Mutations in a minibinder against THEM4

The target was the acyl-coenzyme A thioesterase THEM4 from Actinomycetota.

Target sequence: MPTLSDVTTSPPDYYRQTTPSPYPLERSGVDQCFGCSTSNDKGLGLVFSRYDDGTVETTHLTQQHHCGFDTVIHGGIQAAILDEVMGVAAQSTLTKEASDLACATAEMKLSYLRPAFLSEEVTARAWVVKIDGRDIYVDGVLLSSEMVEVTTATSRWRQMRYQPT

Starting binder sequence: SVDAEIAALGQQDPLRARHLQQLLAVLREASGDSERDREIRRRLLRQIEDVLDIVPEERREHAVRIRAALAREQARQ

Predicted structure:
């Protein structure tokens, strides 16, 4: 068995030859979220795939009503896409037996490198870089339709336990 | 088949083909009769249609064939 460090480091390989597998979420705990809930018709409706190395991916056709400036997608929408894909990557490290555990965003840092445009297919990828106790560190990238870096991210996710009362 | 028509598009537009395959896979996972599954299928079909609408003019024949194949697949459910 490879260690987590052997599995989780995924340098940007923007033109991946392998096809990722669909990664349907268990939506009971997060079904109403803005990013990925299929029942939230005002959200992004993101769907995910997962590569064998644990990298999570989503491709999203940017919407005109999410513009920030002119034909550019709002930086907050880019942040939401990255937050969601990185959160899915963090959550994917938890076992099914840990059904009372969830990962919450503790810290996220974004570097906006290039604009993302309306009506463009953008691809976000996220991968776990380390786990340190209850903290899960996840890196992410948002890529243009030409697979060029638009925004990069680092993040820290905190494992939280929901105790029934 | 929908898969064959998307693969044909992918020879010239591999990233769009991958996006369509991702959407199609999730659409197929929602194959039940529940209201939740019907809502998921409706939303995924809209997303697929939006992607097909932006296929460049020179590849538009692929979009037409993908739509037709998808309609046939959906009618069998």
């Amino acid at each position: 068995m490879p260690t987590l460090s052997d599995v989780t480091t995924s340098p940007p390989d923007y033109y991946r030859q392998t096809t990722p597998s669909p990664y349907p979420l268990e939506r009971s705990g997060v079904d109403q979220c803005f990013g990925c809930s299929t029942s939230n018709d005002k959200g992004l409706g993101l769907v995910f795939s997962r590569y064998d190395d644990g990298t999570v991916e989503t491709t999203h056709l940017t919407q005109q009503h999410h513009c920030g400036f002119d034909t550019v997608i709002h930086g907050g929408i880019q942040a939401a896409i990255l937050d969601e894909v990185m959160g899915v990557a963090a959550q994917s490290t938890l076992t099914k037996e840990a059904s009372d555990l969830a990962c919450a965003t503790a810290e996220m840092k974004l570097s906006y490198l290039r604009p993302a445009f309306l009506s463009e297919e953008v691809t976000a990828r996220a991968w776990v870089v380390k786990i340190d106790g209850r903290d899960i560190y996840v890196d992410g990238v948002l890529l243009s339709s030409e697979m060029v870096e638009v925004t990069t991210a680092t993040s820290r996710w905190r494992q939280m336990r929901y105790q029934p009362t | 088949s929908v898969d064959a028509e998307i693969a044909a598009l992918g020879q010239q537009d591999p990233l769009r083909a991958r996006h369509l395959q991702q959407l199609l896979a999730v659409l197929r996972e929602a194959s039940g009769d529940s209201e939740r599954d019907r809502e998921i299928r409706r939303r995924l079909l809209r997303q697929i249609e939006d992607v097909l609408d932006i296929v460049p003019e020179e590849r538009r024949e692929h979009a037409v064939r993908i739509r037709a194949a998808l309609a046939r697949e959906q009618a069998r459910q």

All structures and outcomes here were computed, not measured, and may not reflect real binding.

1. When I40T was introduced into the starting design, predicted binding was greatly weakened. Binder I40, in helix 3, had rested against target T38, and the mutant could not be placed reliably. Threonine is smaller and more polar, but that contact alone did not explain so large a loss. The start remained the working design.

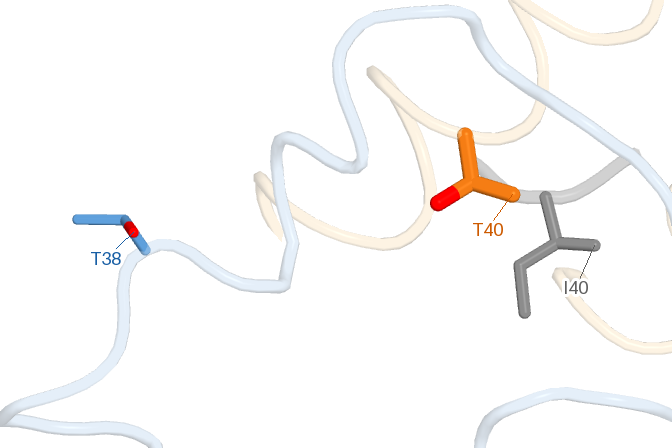
I40T beside target T38, with the old side chain gray, the new one orange and target residues blue. In every panel, a dashed line is a polar contact in that particular model; the description keeps to bonds found in a majority of the models.

2. Had the binder taken on R16P, the expected result would have been a large loss of binding. Binder R16, in helix 2, had lain against target E121 and formed a salt bridge with it. The mutant had no dependable binding position, plausibly because proline both removes the charge and disrupts a helix.

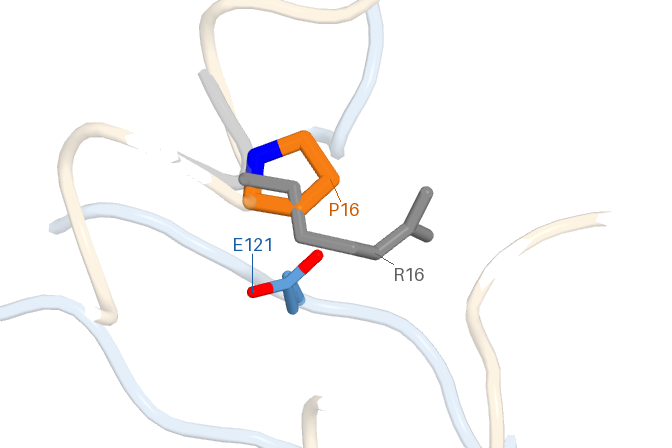
R16P, overlaid on the earlier design's pose, with target E121.

3. The double mutant H19N and V26E showed a large loss in predicted affinity. In helix 2, binder H19 had nestled against target T59, H60 and E121, hydrogen bonding to E121 and the T59 backbone, while binder V26 had touched target V47. No reliable complex emerged, and this pair alone could not show which mutation was responsible.

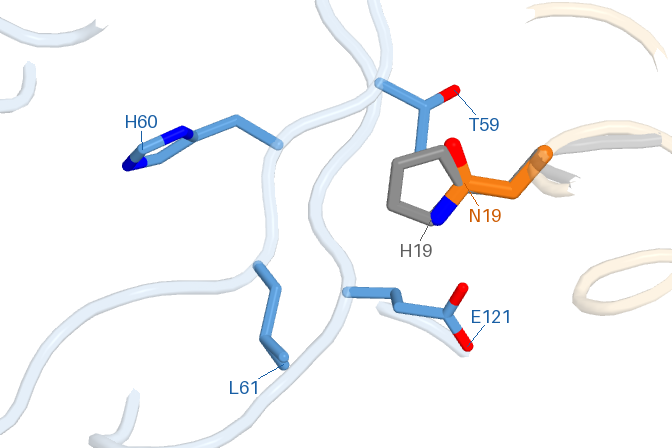
H19N, overlaid on the earlier design's pose, with target T59, H60, L61 and E121.

4. With L15Y in place, modelled binding fell. Binder L15, in helix 2, had made a nonpolar contact with target M147. The bulkier tyrosine may have fitted poorly there, though the mutant's placement was too uncertain to tell.

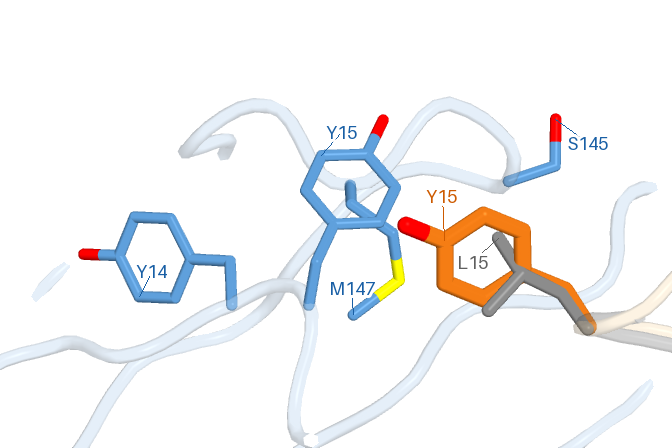
L15Y, overlaid on the earlier design's pose, with target Y14, Y15, S145 and M147.

5. The mutant carrying L15R and H19R was predicted to be a far worse binder than the working design, and its position on the target was unresolved. Long, charged arginines replaced both the leucine beside target M147 and the histidine bonded to target T59 and E121. A possible attraction to that glutamate was apparently not enough, though the two effects could not be separated.

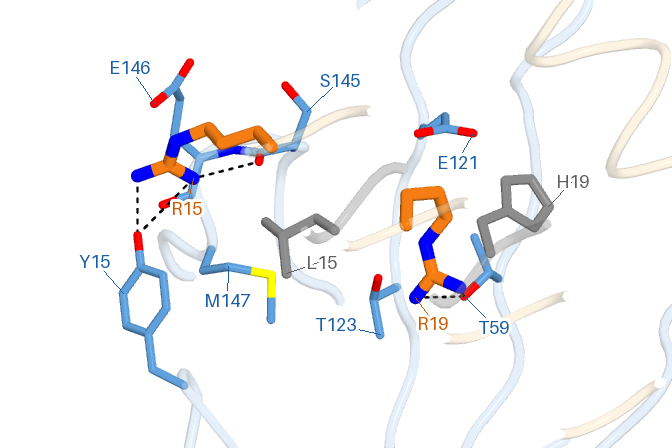
L15R and H19R near target T59, E121, S145 and M147.

6. When H19F alone was introduced, predicted binding was sharply weakened, and no trustworthy complex formed. Phenylalanine keeps a flat ring but cannot make histidine's hydrogen bonds to target T59 and E121. This suggested that the site needed the ring's polar nitrogens as well as its shape.

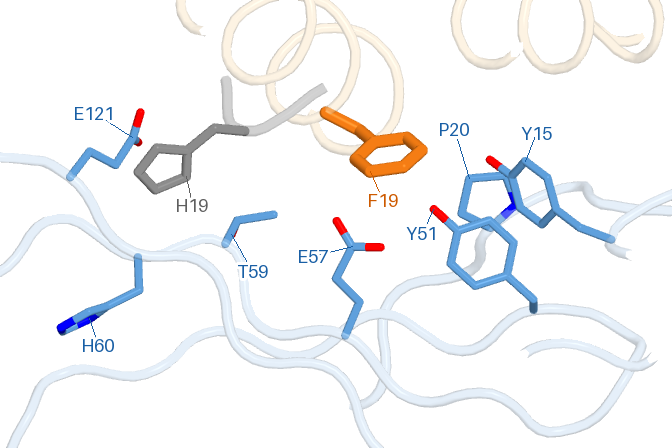
H19F near target Y51, T59, H60 and E121.

7. Had the binder taken on V26E alone, the computed result would have been a large loss of binding. The mutant could not be positioned with confidence, probably because a charged carboxylate was a poor partner for nonpolar target V47. V26E could therefore have accounted for the third mutant's loss, leaving the effect of H19N unknown.

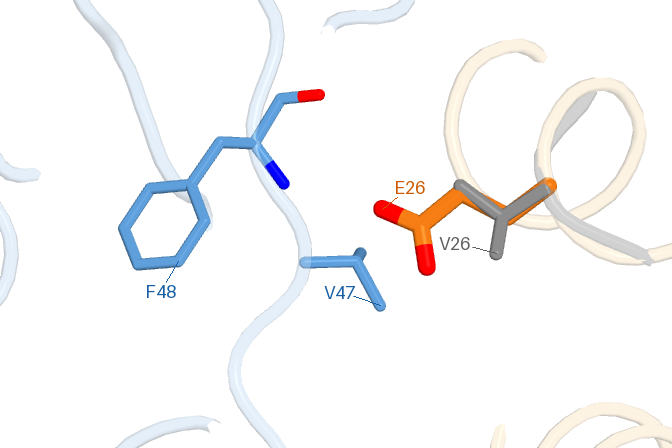
V26E, overlaid on the earlier design's pose, with target V47 and F48.

8. Mutant E39R showed a gain in predicted affinity. Binder E39, in helix 3, had made no lasting target contact, whereas arginine formed a salt bridge with target D41 and a hydrogen bond to the backbone of target S39. Reversing the charge near an aspartate likely helped. Binder R43 also gained a hydrogen bond to the backbone of target L44, and the binder's own L44 settled against target T38. E39R was carried forward.

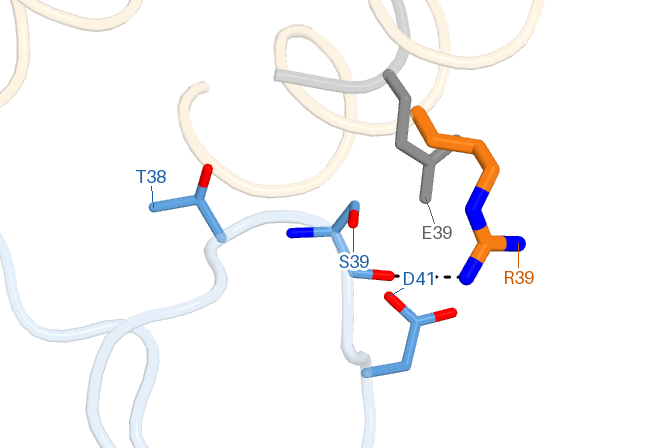
E39R with target T38, S39 and D41.

9. With R39N and D50Q in place, predicted binding fell below that of the new working design. Asparagine gave up the bonds to target S39 and D41, and binder R43 lost its bond to target L44. Binder Q50, also in helix 3, only grazed target L61 and Q63, as the aspartate had. The contacts pointed toward position 39, but neither mutation was isolated.

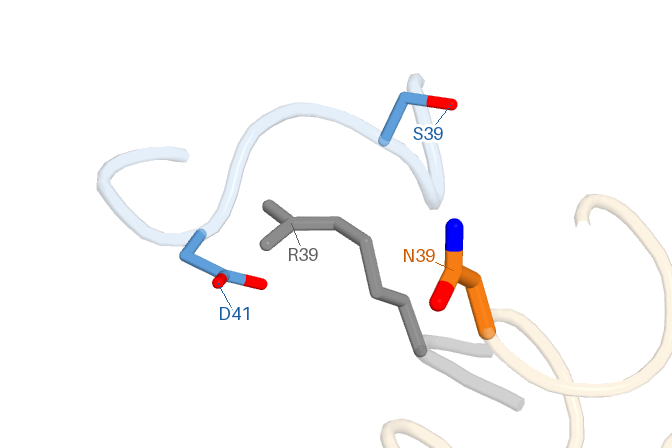
R39N with target S39 and D41.

10. The D50L mutant was predicted to be a far worse binder than the working design, with no reliable placement. Binder D50 had only brushed target L61 and Q63, so its contacts did not explain the loss. This sensitivity was a further reason not to blame the previous result on R39N alone.

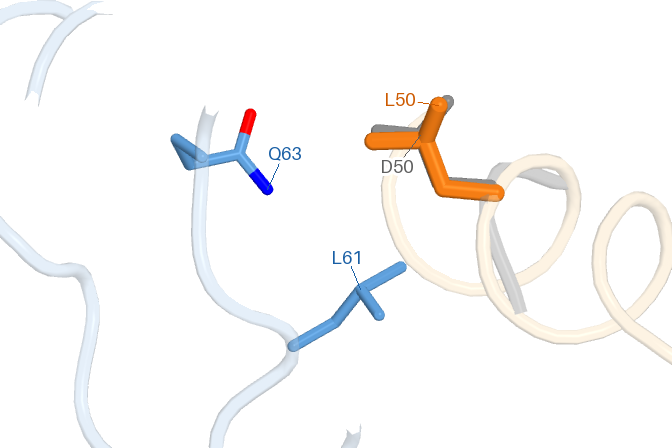
D50L, overlaid on the earlier design's pose, with target L61 and Q63.

11. When R43N was introduced, modelled binding improved. Binder R43, in helix 3, had hydrogen bonded to the backbone of target N40, G43 and L44. Asparagine instead sat against target T38 and bonded to its backbone. A short, neutral amide may have suited this loop better than a long, flexible arginine. R43N joined E39R in the working design.

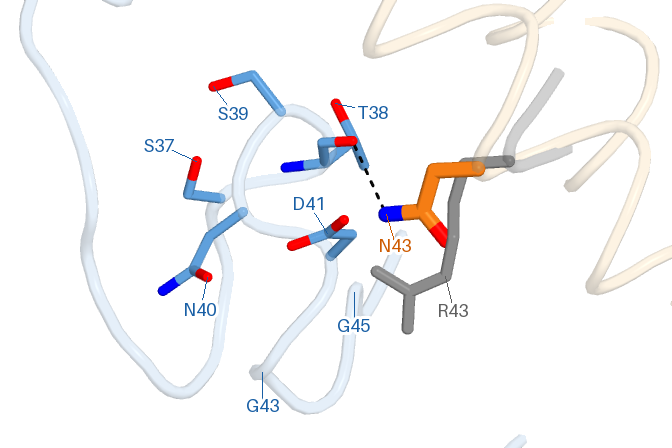
R43N near target T38, N40, D41 and G43.

12. Had the binder taken on R36Y, essentially no change in binding would have been expected. Binder R36, in helix 3, had only skimmed target R27 and S39. Tyrosine lay against both and against target G29, and binder D37 gained a salt bridge with target R27. The added contacts brought no clear benefit, so the arginine stayed.

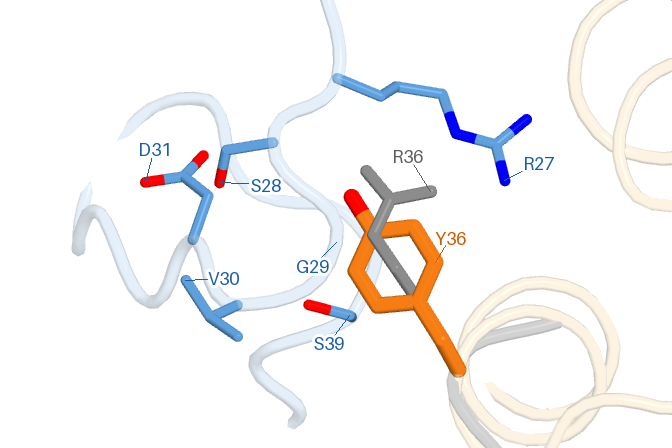
R36Y near target R27, G29 and S39.

13. The double mutant L23V and I40S showed a gain in predicted affinity. Binder position 23, in helix 2, hardly reached target V47 with either side chain. Binder I40 had by now rested on target T38 and S39; serine stayed against T38 and hydrogen bonded to it and to the S39 backbone. Binder N43 also gained a hydrogen bond to target D41. These bonds offered a plausible explanation, although neither mutation was tested alone. Threonine also has a hydroxyl and had fared badly at position 40, so serine's smaller size or the changed neighbors may have mattered. Both mutations were carried forward.

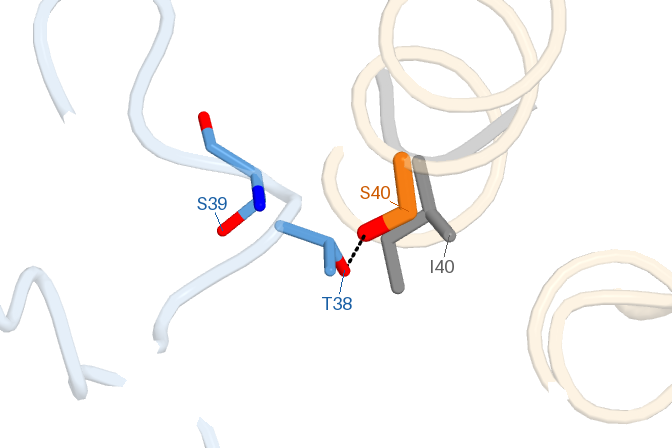
I40S with target T38 and S39.

14. With R46K in place, predicted binding stayed about level. Neither side chain at this helix 3 position held a steady target contact, and the charge was conserved. Binder R16 lost its close packing against target E121 without evident cost. The mutation was not kept.

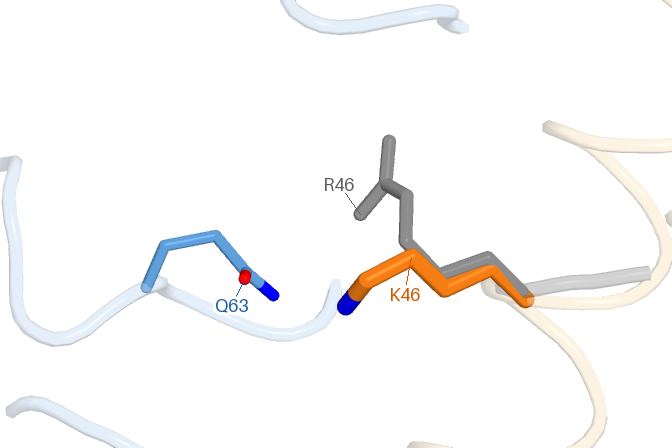
R46K with target Q63.

15. The R36E mutant was predicted to be a far worse binder than the working design. Binder R36 now lay against target R27 despite their like charges, yet glutamate formed no salt bridge there, instead touching and hydrogen bonding to target S39. Binder R42 lost its salt bridge with target D41, and binder V51 lost contact with target L61. Changes so far apart suggested that helix 3 had shifted.

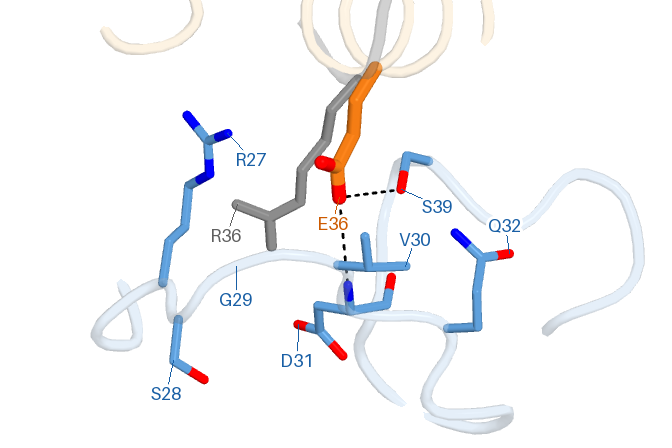
R36E near target R27, D31 and S39.

16. When R42G was introduced, computed binding was left essentially unchanged. Glycine removed the salt bridge from this helix 3 position to target D41 and made no steady contact of its own. That bridge thus seemed dispensable, and its loss alone was unlikely to explain the R36E result. The working design kept R42.

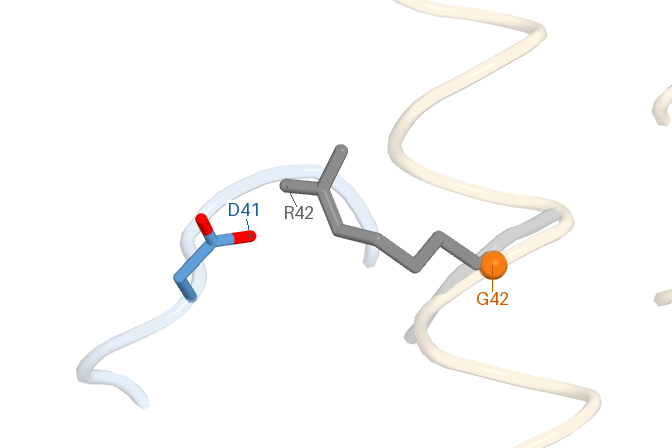
R42G with target D41.

17. Had the binder taken on R39Q, predicted binding would have been about the same. By this stage binder R39 lay against target S39 and D41 without its earlier salt bridge, which may be why its charge mattered little. Glutamine kept the S39 contact. Binder R42 lost its bridge to target D41, and binder N43 traded its hydrogen bond to that residue for packing. The mutation was not kept.

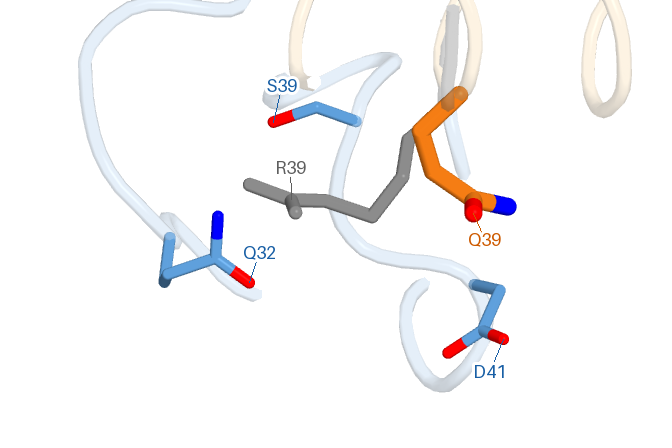
R39Q with target Q32, S39 and D41.

The best design overall was the thirteenth mutant, carrying L23V, E39R, I40S and R43N. It was predicted to bind far better than the start, with a confidently modelled interface.

Final binder sequence: SVDAEIAALGQQDPLRARHLQQVLAVLREASGDSERDRRSRRNLLRQIEDVLDIVPEERREHAVRIRAALAREQARQ

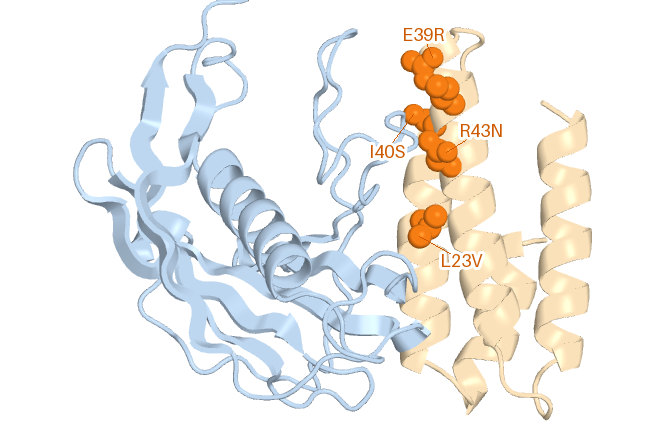
The whole final complex, with the target pale blue, the binder pale orange and side chains that differ from the start as orange spheres.

So what did this target want from a binder? On helix 2, the predictions favored keeping histidine at 19 for hydrogen bonds to target T59 and E121, arginine at 16 to pair with that glutamate, nonpolar valine at 26 against target V47, and leucine at 15. Binder R18 and Q22 bonded to target Y51 and S49, and in helix 3, V51 and I54 covered target L61, but these positions were never varied.

Where helix 3 met the target loop from T38 to D41, the predictions favored small hydrogen-bonding side chains: asparagine at 43 and serine at 40, the latter tested only alongside L23V. At binder position 39 they preferred arginine to glutamate, with glutamine doing about as well as arginine in the final setting. Positions 42 and 46 tolerated the changes tried, and 36 accepted arginine or tyrosine. The predictions argued against giving the binder glutamate at 26 or 36, proline at 16, phenylalanine at 19, tyrosine at 15, leucine at 50 and, at least in the starting design, threonine at 40.